# Substitutions in a nanobody against Rhodococcus carboxymuconolactone decarboxylase

The target, carboxymuconolactone decarboxylase from Rhodococcus: MLRLDLPDTDNLAAAAGALSPRIWDDLVAFNGAARTHARLSGREFEAARYRIALINDCNLCQSRRGAPGEEEGGAGIPESFYEAVTTWREDQSPFSERESLAIEFAERFALDHIALHDDEVFWDRLHASFSDPELVDLGLVIAGFIGGGRFHRVFGTDSVCMVDLSARNA

The starting nanobody: QVQLQESGGGLVQPGGSLRLSCAASGSSLSDYLPGWYRQPPGKQREWVATILDNGTAFYADSVKGRFAISRDNAKNTVYLQMNDLKPEDTAVYYCNAKDWFESSWGQGTQVTVSS

Predicted structure:
């Protein structure tokens, strides 16, 4: 259910952003900086992003593709990767250690941040795989994913008028 | 990835008019929220106007009633009609196209309002 009085448009997220253009500009600039500068692989970034999209129950966020650094016209990250992120708790074998840590950190950051802070063993694993600058990058991009996607779910602006690209390209 | 190119800037007297154009290529503007921004001399870039896919437009208070944003989806182009121009409208004007996650900028076009 939409919680804003917006014009009849196929792009509700854009319409909501247009109601607060100065804050929205800075949010989008932050997202761009995160994509450009985060010291994460495309798979690590997308694993964390997509896990948060699932937690937020944001349809717009879940429909998004295109990892940072992905070349135009390249193969891209396959849909089987996104399916694997959905079932990550049941089967972690498709993921590297850094990818699996990015997913777990993202999920616990979103759902259980108090206990996350106190988990000595998990922090040891994080520091074995990531530098402090990388962990700050990861935390900042996760914070952005939580806030942005949750906004859409809360206001009901997460509707997608999207083409099913897999069906079209098949 | 959408690429943006502005045109239509120039020197104009106070009270005059200019029409800026922003031609998009590489992607459809319908996938984005196009808008205009400006950077006055020595100041930060500021928002001017935004237009939705259905033609609904939003404006900064400083330009309401004087500027009109429009779009031509068939030409993949966005326009800014600037009327009753004032010296404080002097700036580099930038076209922008964004969705919630990323944005693209043009190179800018200079508008100078001077007697």
């Amino acid at each position: 259910m939409l919680r804003l009085d917006l014009p009849d448009t196929d792009n509700l997220a854009a319409a909501a952003g247009a109601l607060s253009p100065r804050i929205w500009d800075d949010l989008v600039a932050f997202n761009g900086a995160a994509r450009t500068h985060a010291r994460l692989s495309g798979r690590e970034f997308e694993a964390a992003r997509y896990r948060i999209a699932l937690i937020n129950d944001c349809n717009l966020c879940q429909s998004r593709r295109g990892a940072p650094g992905e070349e135009e016209g390249g193969a891209g990250i396959p849909e089987s990767f996104y399916e694997a992120v959905t079932t990550w708790r049941e089967d972690q074998s498709p993921f590297s250690e850094r990818e699996s840590l990015a997913i777990e950190f993202a999920e616990r950051f979103a759902l259980d941040h108090i206990a996350l802070h106190d988990d000595e063993v998990f922090w040891d694993r994080l520091h074995a795989s990531f530098s402090d600058p990388e962990l700050v990058d990861l935390g900042l991009v996760i914070a952005g994913f939580i806030g942005g996607g949750r906004f859409h779910r809360v206001f009901g602006t997460d509707s997608v008028c999207m083409v099913d690209l897999s069906a079209r390209n098949a | 990835q959408v690429q943006l190119q502005e045109s239509g800037g120039g020197l104009v007297q106070p009270g005059g008019s200019l029409r800026l154009s922003c031609a998009a290529s590489g992607s459809s503007l319908s996938d984005y929220l196009p808008g205009w921004y400006r950077q006055p001399p020595g100041k930060q870039r500021e928002w001017v106007a935004t237009i939705l896919d259905n033609g609904t437009a939003f404006y900064a208070d400083s330009v309401k009633g004087r500027f009109a944003i429009s779009r031509d989806n068939a030409k993949n182009t966005v326009y800014l009609q600037m009327n009753d121009l004032k010296p404080e409208d002097t700036a580099v004007y930038y076209c922008n196209a964004k969705d919630w996650f990323e944005s693209s900028w043009g190179q800018g076009t200079q508008v100078t309002v001077s007697s």

The site spans target helices bearing Ala14, Ala18, Trp24, Asp25 and Asn31, with loops around Thr9 and Arg64. The nanobody meets it with its three binding loops, CDR1 to CDR3, and part of its framework. Numbering is sequential along each chain, and substitutions are always in the binder.

All structures and binding effects described here are computed rather than measured. Each mutant is made from the running best, initially the starting design, and compared with it.

## Leu33 to Asp, Asp53 to Ser, Glu102 to Asp, Ser103 to Trp

What comes of changing all three loops? The mutant is predicted to weaken binding. Leu33 originally rests against target Ala14 and Trp24, and Asp53 hydrogen-bonds to target Thr9, while positions 102 and 103 only graze the surface. Disturbed packing or bonding could be responsible, but the mutant has no reliable pose to inspect.

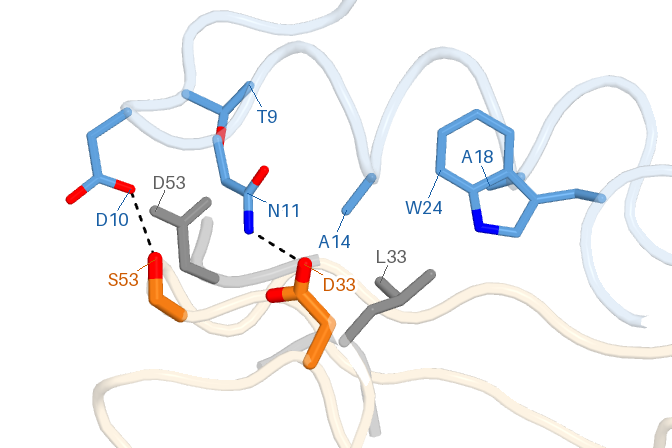
Leu33 to Asp and Asp53 to Ser near target Thr9, Ala14 and Trp24, with old side chains gray, new ones orange and target residues blue. The close-ups each come from a single predicted structure, whose polar contacts are dashed; only those that persist from model to model count as bonds in the text.

## Leu52 to Thr, Phe101 to Trp

What if a CDR2 side chain shrinks while one in CDR3 grows? Binding is predicted to weaken. Leu52 lies against target Pro7 and Ala15, and Phe101 against target Leu60 and Arg64. The smaller, more polar threonine may cover its patch poorly, though the new contacts are uncertain.

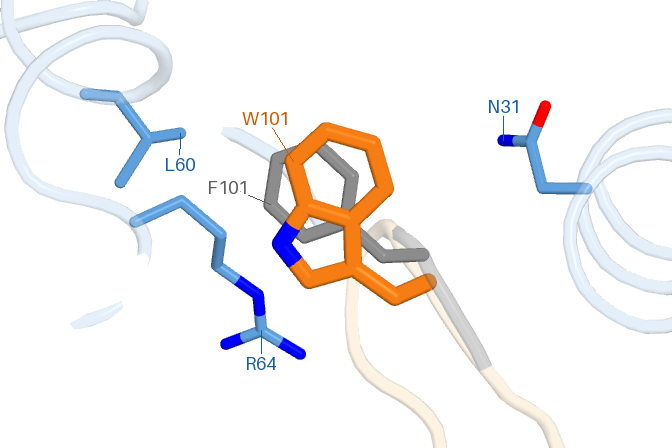
Phe101 to Trp beside target Asn31, Leu60 and Arg64.

## Lys98 to Phe, Trp100 to Phe

How does CDR3 take these phenylalanines? They are predicted to weaken binding. Lys98 forms a salt bridge with target Asp25, while Trp100 nestles among target Trp24, Leu27 and Phe151 and hydrogen-bonds to target His152. No dependable pose emerges, but phenylalanine can supply neither the charge nor the side-chain hydrogen bond.

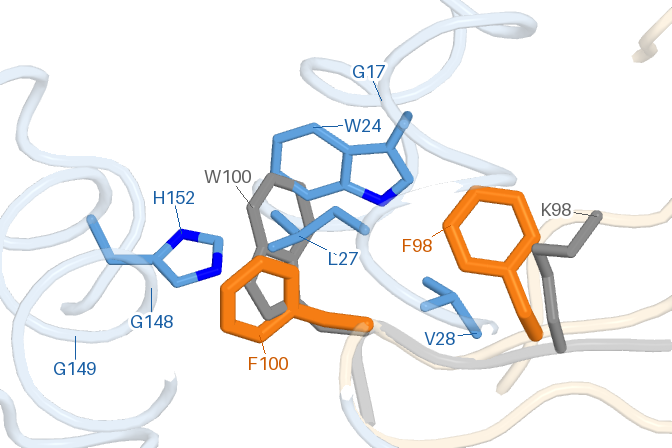
Lys98 to Phe and Trp100 to Phe among target Trp24, Val28 and His152.

## Thr50 to Ile, Phe58 to Leu, Lys98 to Trp, Trp100 to Leu

Do these hydrophobic residues suit CDR2 and CDR3? Together they are predicted to weaken binding. Thr50 only brushes target Ala18, whereas Phe58 presses on target Ala18 and Leu19. The mutant's placement is unresolved, but losing the Lys98 charge and the Trp100 ring is a plausible cost.

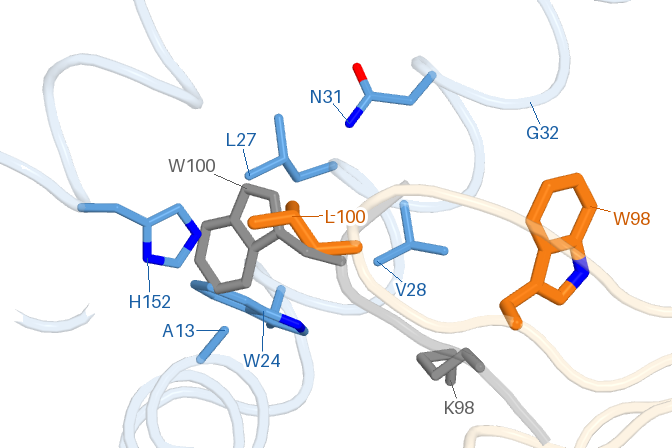
Lys98 to Trp and Trp100 to Leu near target Trp24, Asn31 and His152.

## Leu33 to Ala, Asp53 to Thr, Thr56 to Ile, Asp99 to Glu

How does this set, spread across the loops, fare? Predicted binding weakens. Thr56 sits against target Pro7, and Asp99 hardly reaches the target. Alanine may give up the packing of Leu33, and threonine may disturb the bond to target Thr9, but no trustworthy pose confirms either.

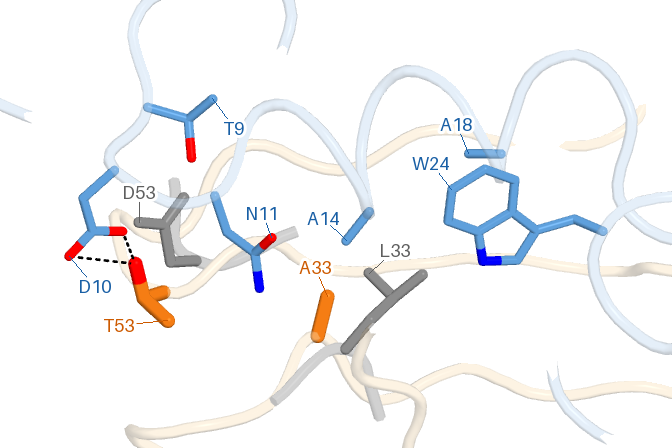
Leu33 to Ala and Asp53 to Thr near target Thr9, Ala14 and Trp24.

## Leu33 to Gln, Asn54 to Asp, Lys98 to Ala, Trp100 to Phe

What follows from this more negatively charged combination? It is predicted to weaken binding, with no clear pose. Asn54 originally hydrogen-bonds to the backbone of target Asp8. The salt bridge to target Asp25 is again forfeited, making Lys98 a suspect, although Trp100 has changed alongside it every time.

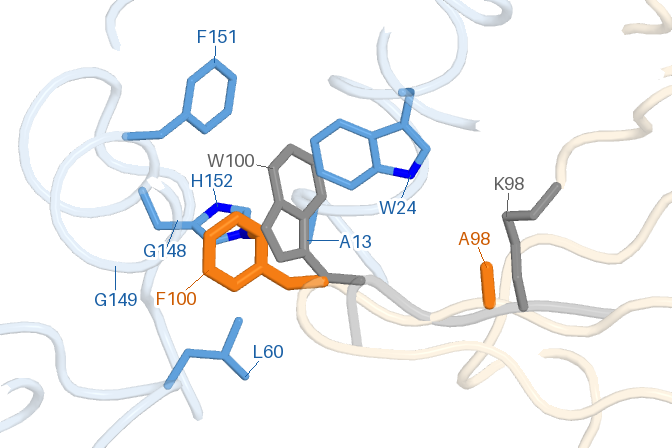
Lys98 to Ala and Trp100 to Phe near target Trp24, Phe151 and His152.

## Asp53 to Gly

What does removing this CDR2 side chain do? The substitution is predicted to weaken binding. Asp53 lies near the like charge of target Asp10, but also bonds to target Thr9. Losing that bond, or loosening the loop, may outweigh any relief from repulsion; the mutant's geometry is uncertain.

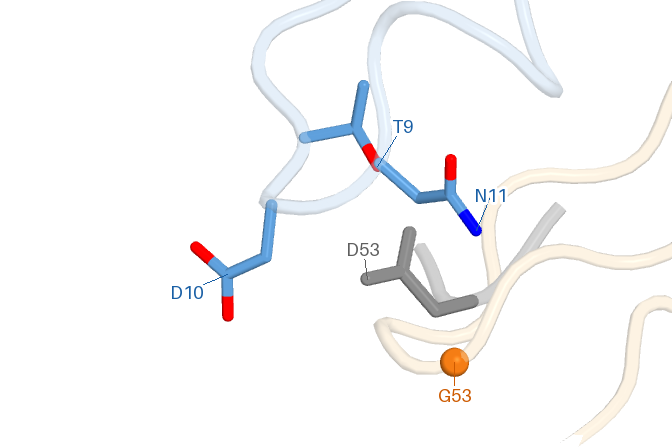
Asp53 to Gly beside target Thr9, Asp10 and Asn11.

## Phe58 to Tyr

Does a hydroxyl on this CDR2 ring matter? It is predicted to strengthen binding, and Tyr58 enters the running best. Both rings lie against target Ala18 and Leu19, so the contacts do not explain the gain.

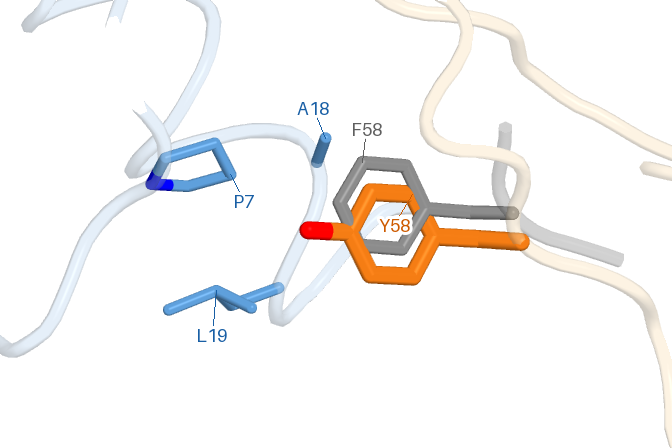
Phe58 to Tyr beside target Pro7, Ala18 and Leu19.

## Phe101 to Trp

What does the larger CDR3 ring do alone? Predicted binding is about the same, and the substitution is not kept. Tryptophan meets target Leu60 and Arg64 just as phenylalanine does. This suggests that Leu52 to Thr drives the loss in the earlier pair.

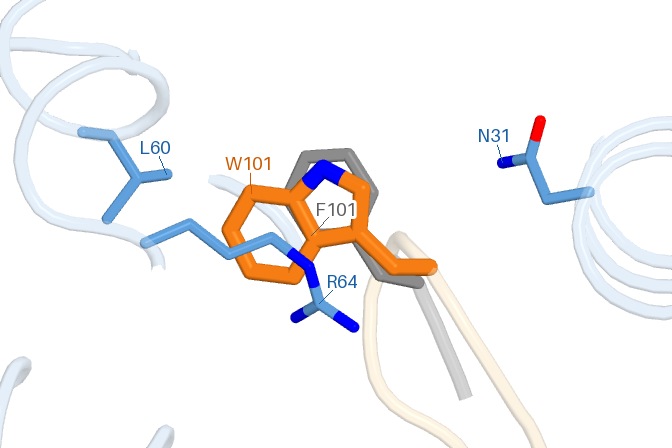
Phe101 to Trp near target Asn31, Leu60 and Arg64.

## Phe101 to Trp, Glu102 to Gly

And with glycine next door? The pair is predicted to strengthen binding, and both substitutions are carried forward. The pose shifts: the ring at 101 leaves target Leu60 and Arg64 for target Asn31, Arg35 and Phe45. Where Glu102 only skims the surface, Gly102 forms a backbone-to-backbone hydrogen bond with target Val28. Trp100 gains packing on target Asn31, Arg64 and Gly148, while Leu33 and Lys98 lose target Trp24.

Since tryptophan alone changes little, glycine appears to make the difference, perhaps by letting the loop bend and reseat the ring. Whether glycine would suffice alone is untested.

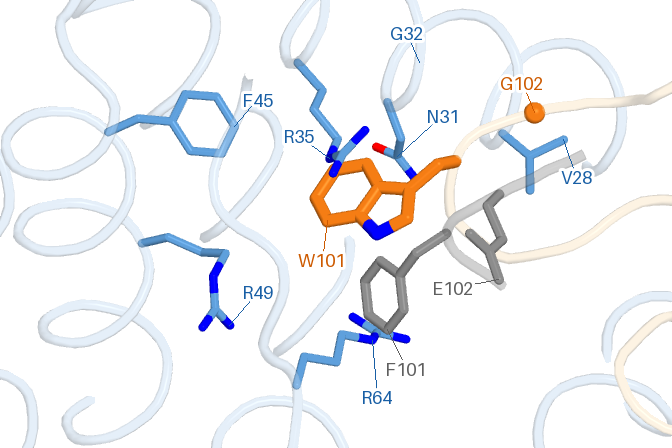
Phe101 to Trp and Glu102 to Gly among target Val28, Asn31, Arg35 and Phe45.

## Leu33 to Glu

How does a long acidic side chain fare in CDR1? Binding is predicted to strengthen, so Glu33 joins the running best. Leucine by now packs only against target Ala14. Glutamate keeps that contact and adds a hydrogen bond to target Asn11, probably because it combines a nonpolar stem with a polar tip. Meanwhile Trp100 trades packing on target Trp24, Leu27 and Asn31 for target Phe145.

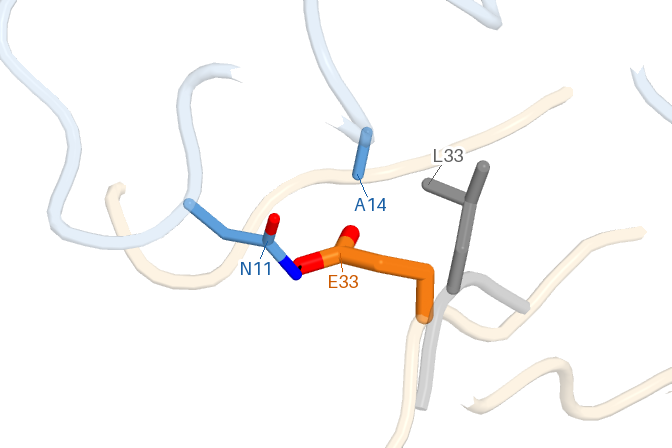
Leu33 to Glu beside target Asn11 and Ala14.

## Glu33 to Asp, Leu52 to Arg, Asp53 to Ser, Trp101 to Leu

What happens when size and charge change across the loops? The mutant is predicted to weaken binding greatly and cannot be placed reliably. In the running best, Trp101 spreads over target Asn31, Arg35, Phe45, Gly66 and Phe145, a surface leucine probably cannot cover. Aspartate may also fall short of target Asn11, and arginine may crowd target Ala14 and Ala15.

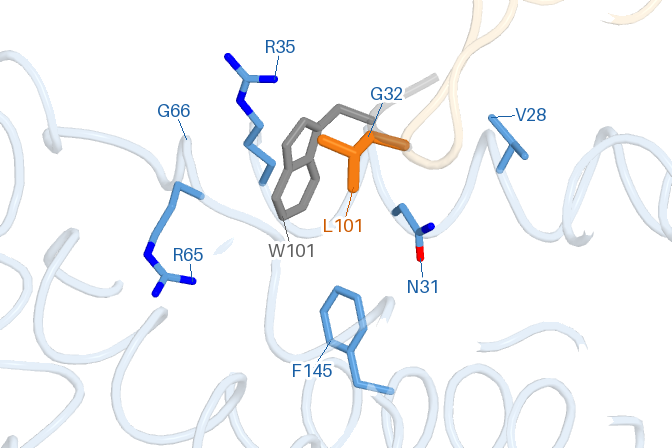
Trp101 to Leu, laid onto the earlier design's pose, near target Asn31, Arg35 and Phe145.

## Tyr58 to Phe, Asp99 to Ser, Trp101 to His, Ser103 to Trp

Can tryptophan move along CDR3 amid these changes? Predicted binding weakens sharply, and the pose is unsettled. Histidine offers less surface than Trp101, and position 103, which like 99 scarcely touches target Val28, may be badly placed to compensate. The favorable hydroxyl at 58 is also gone.

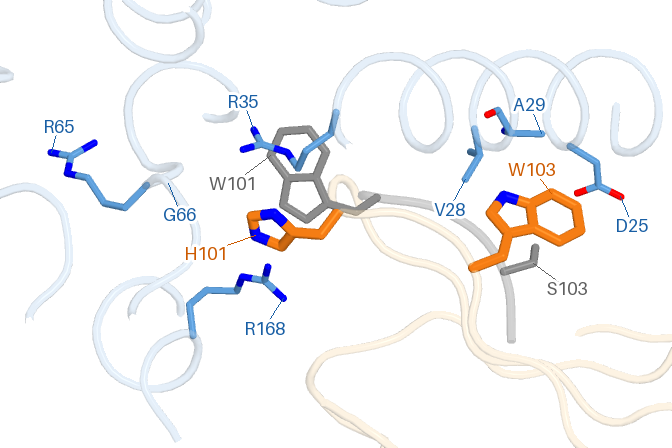
Trp101 to His and Ser103 to Trp near target Val28, Arg35 and Arg65.

## Asn54 to Asp, Tyr58 to Leu, Asp99 to Tyr, Trp100 to Phe

What results from this reworking of CDR2 and CDR3? It is predicted to strengthen binding and becomes the running best. Position 54 exchanges its bond to the target Asp8 backbone for bonds to target Thr9 and the target Asp10 backbone, despite the nearby like charge. Asp53 loses both its bond to target Thr9 and its closeness to that charge.

Leu58 still meets target Ala18, and Tyr99 remains peripheral. Phe100 gives up target Leu60 and Cys61 but retains target Arg64, Phe145 and the backbone bond to target Asn31. Framework Gln44 gains a hydrogen bond to target Arg22. No single substitution can be credited, and three also occur in earlier losing mutants, so context probably matters.

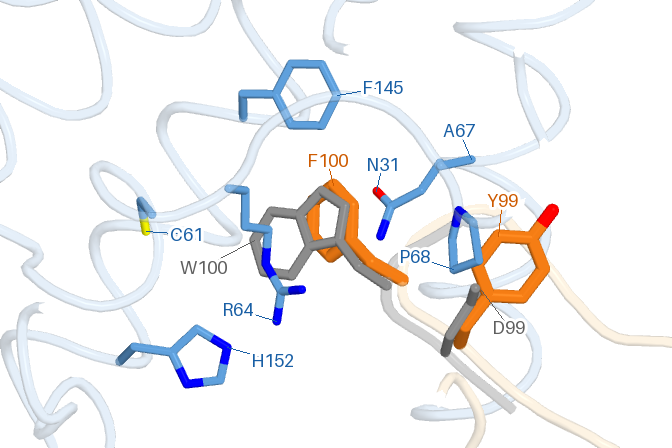
Asp99 to Tyr and Trp100 to Phe near target Asn31, Arg64 and Phe145.

## Leu52 to Asn

Does a polar residue of similar size suit this CDR2 position? It is predicted to weaken binding. Leucine's packing against target Thr9 and Ala14 gives way to a hydrogen bond with that threonine. The bond may not repay the lost hydrophobic contact and the cost of stripping water from an amide.

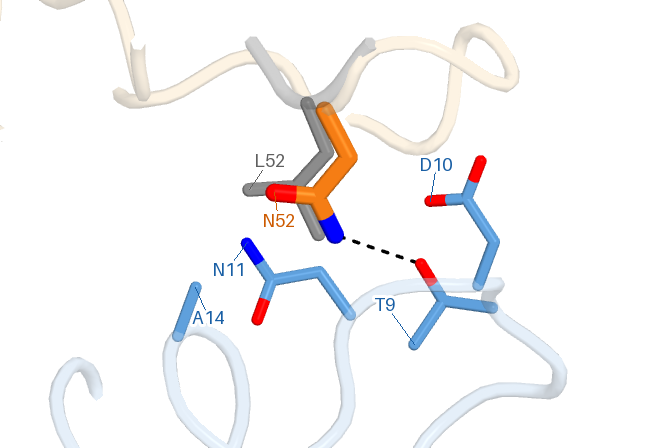
Leu52 to Asn beside target Thr9 and Ala14.

## Leu52 to Val, Thr56 to Tyr, Phe100 to Tyr, Gly102 to Met

How do one smaller and three larger side chains fare? They are predicted to weaken binding severely, leaving no credible pose. Gly102 now only brushes target Val28, yet methionine could prevent the loop shape that glycine allows. Valine may lose reach, and the tyrosines may crowd target Pro7 and Phe145.

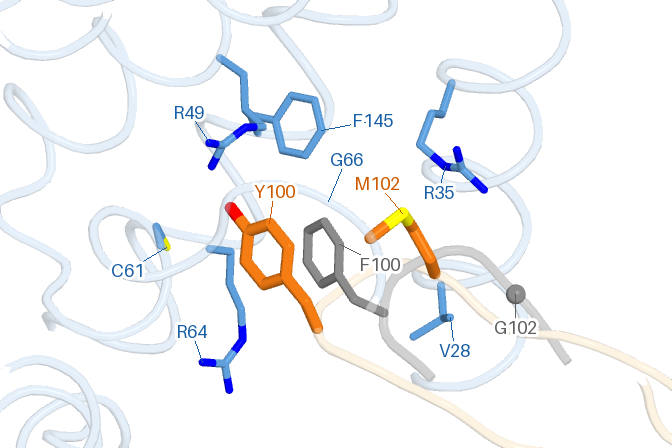
Phe100 to Tyr and Gly102 to Met near target Val28, Arg64 and Phe145.

## Glu33 to Leu, Leu58 to Phe, Phe100 to Trp, Trp101 to Phe

What if these starting residues return? Binding is predicted to weaken by a wide margin. The new arrangement is uncertain, but leucine cannot hydrogen-bond to target Asn11 as Glu33 does. Swapping the CDR3 rings may also spoil the fit around target Arg35, Phe45 and Arg49, where Trp101 sits.

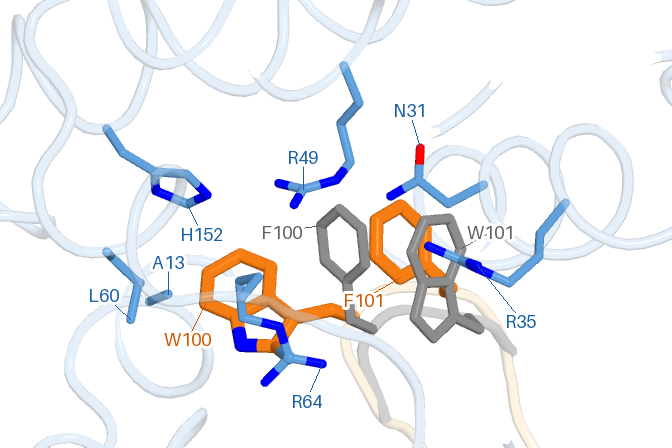
Phe100 to Trp and Trp101 to Phe near target Asn31, Arg35 and Arg64.

## Tyr32 to Glu, Phe100 to Asp

What do acids do in place of these CDR1 and CDR3 rings? They are predicted to weaken binding greatly. Binder position 32 has no lasting target contact before or after. Asp100 holds none of the contacts Phe100 makes with target Asn31, Arg64 and Phe145. That is the likelier cause, though Tyr32 could help shape its own loop.

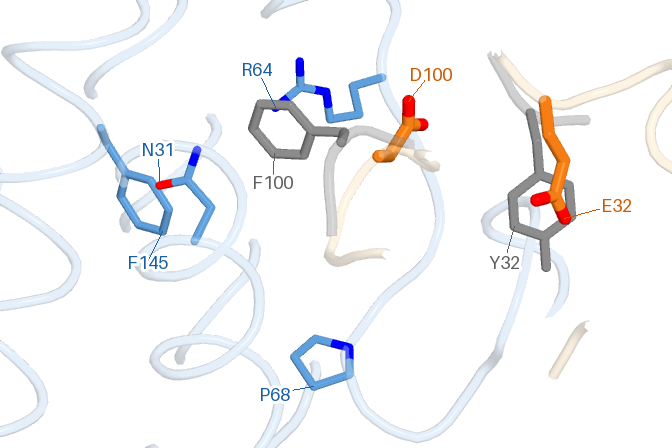
Tyr32 to Glu and Phe100 to Asp, with target Asn31, Arg64 and Phe145.

## The resulting design

The best design overall: QVQLQESGGGLVQPGGSLRLSCAASGSSLSDYEPGWYRQPPGKQREWVATILDDGTALYADSVKGRFAISRDNAKNTVYLQMNDLKPEDTAVYYCNAKYFWGSSWGQGTQVTVSS

It carries Leu33 to Glu, Asn54 to Asp, Phe58 to Leu, Asp99 to Tyr, Trp100 to Phe, Phe101 to Trp and Glu102 to Gly. Together they are predicted to strengthen binding greatly over the start, with a confidently modelled interface.

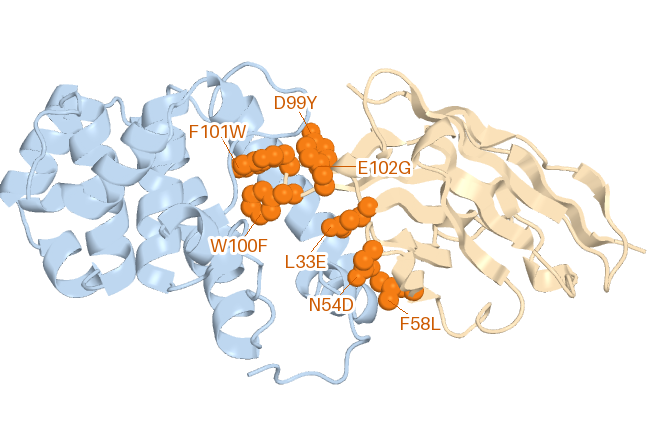
The final complex, with the target pale blue, the binder pale orange and side chains that differ from the start as orange spheres.

## What this target wants from a binder

In CDR3, the predictions favor neighboring aromatics followed by glycine: Phe100 against target Asn31, Arg64 and Phe145, Trp101 against target Arg35, Phe45 and Arg49, and Gly102 apparently permitting that fit. Binder Lys98 and framework Tyr37 supply a salt bridge and a hydrogen bond to target Asp25.

Elsewhere they favor Glu33 reaching target Asn11, hydrophobic Leu52 against target Thr9 and Ala14, and a hydrogen-bonding partner for target Thr9, here Asp54. Position 58 covers target Ala18 with tyrosine or, in the final combination, leucine.

They disfavor polar replacements for Leu52 and glycine at 53. On the less direct evidence of combined substitutions, they also disfavor removing the charge at 98, putting a nonaromatic residue at 100, shrinking Trp101 and adding bulk to Gly102.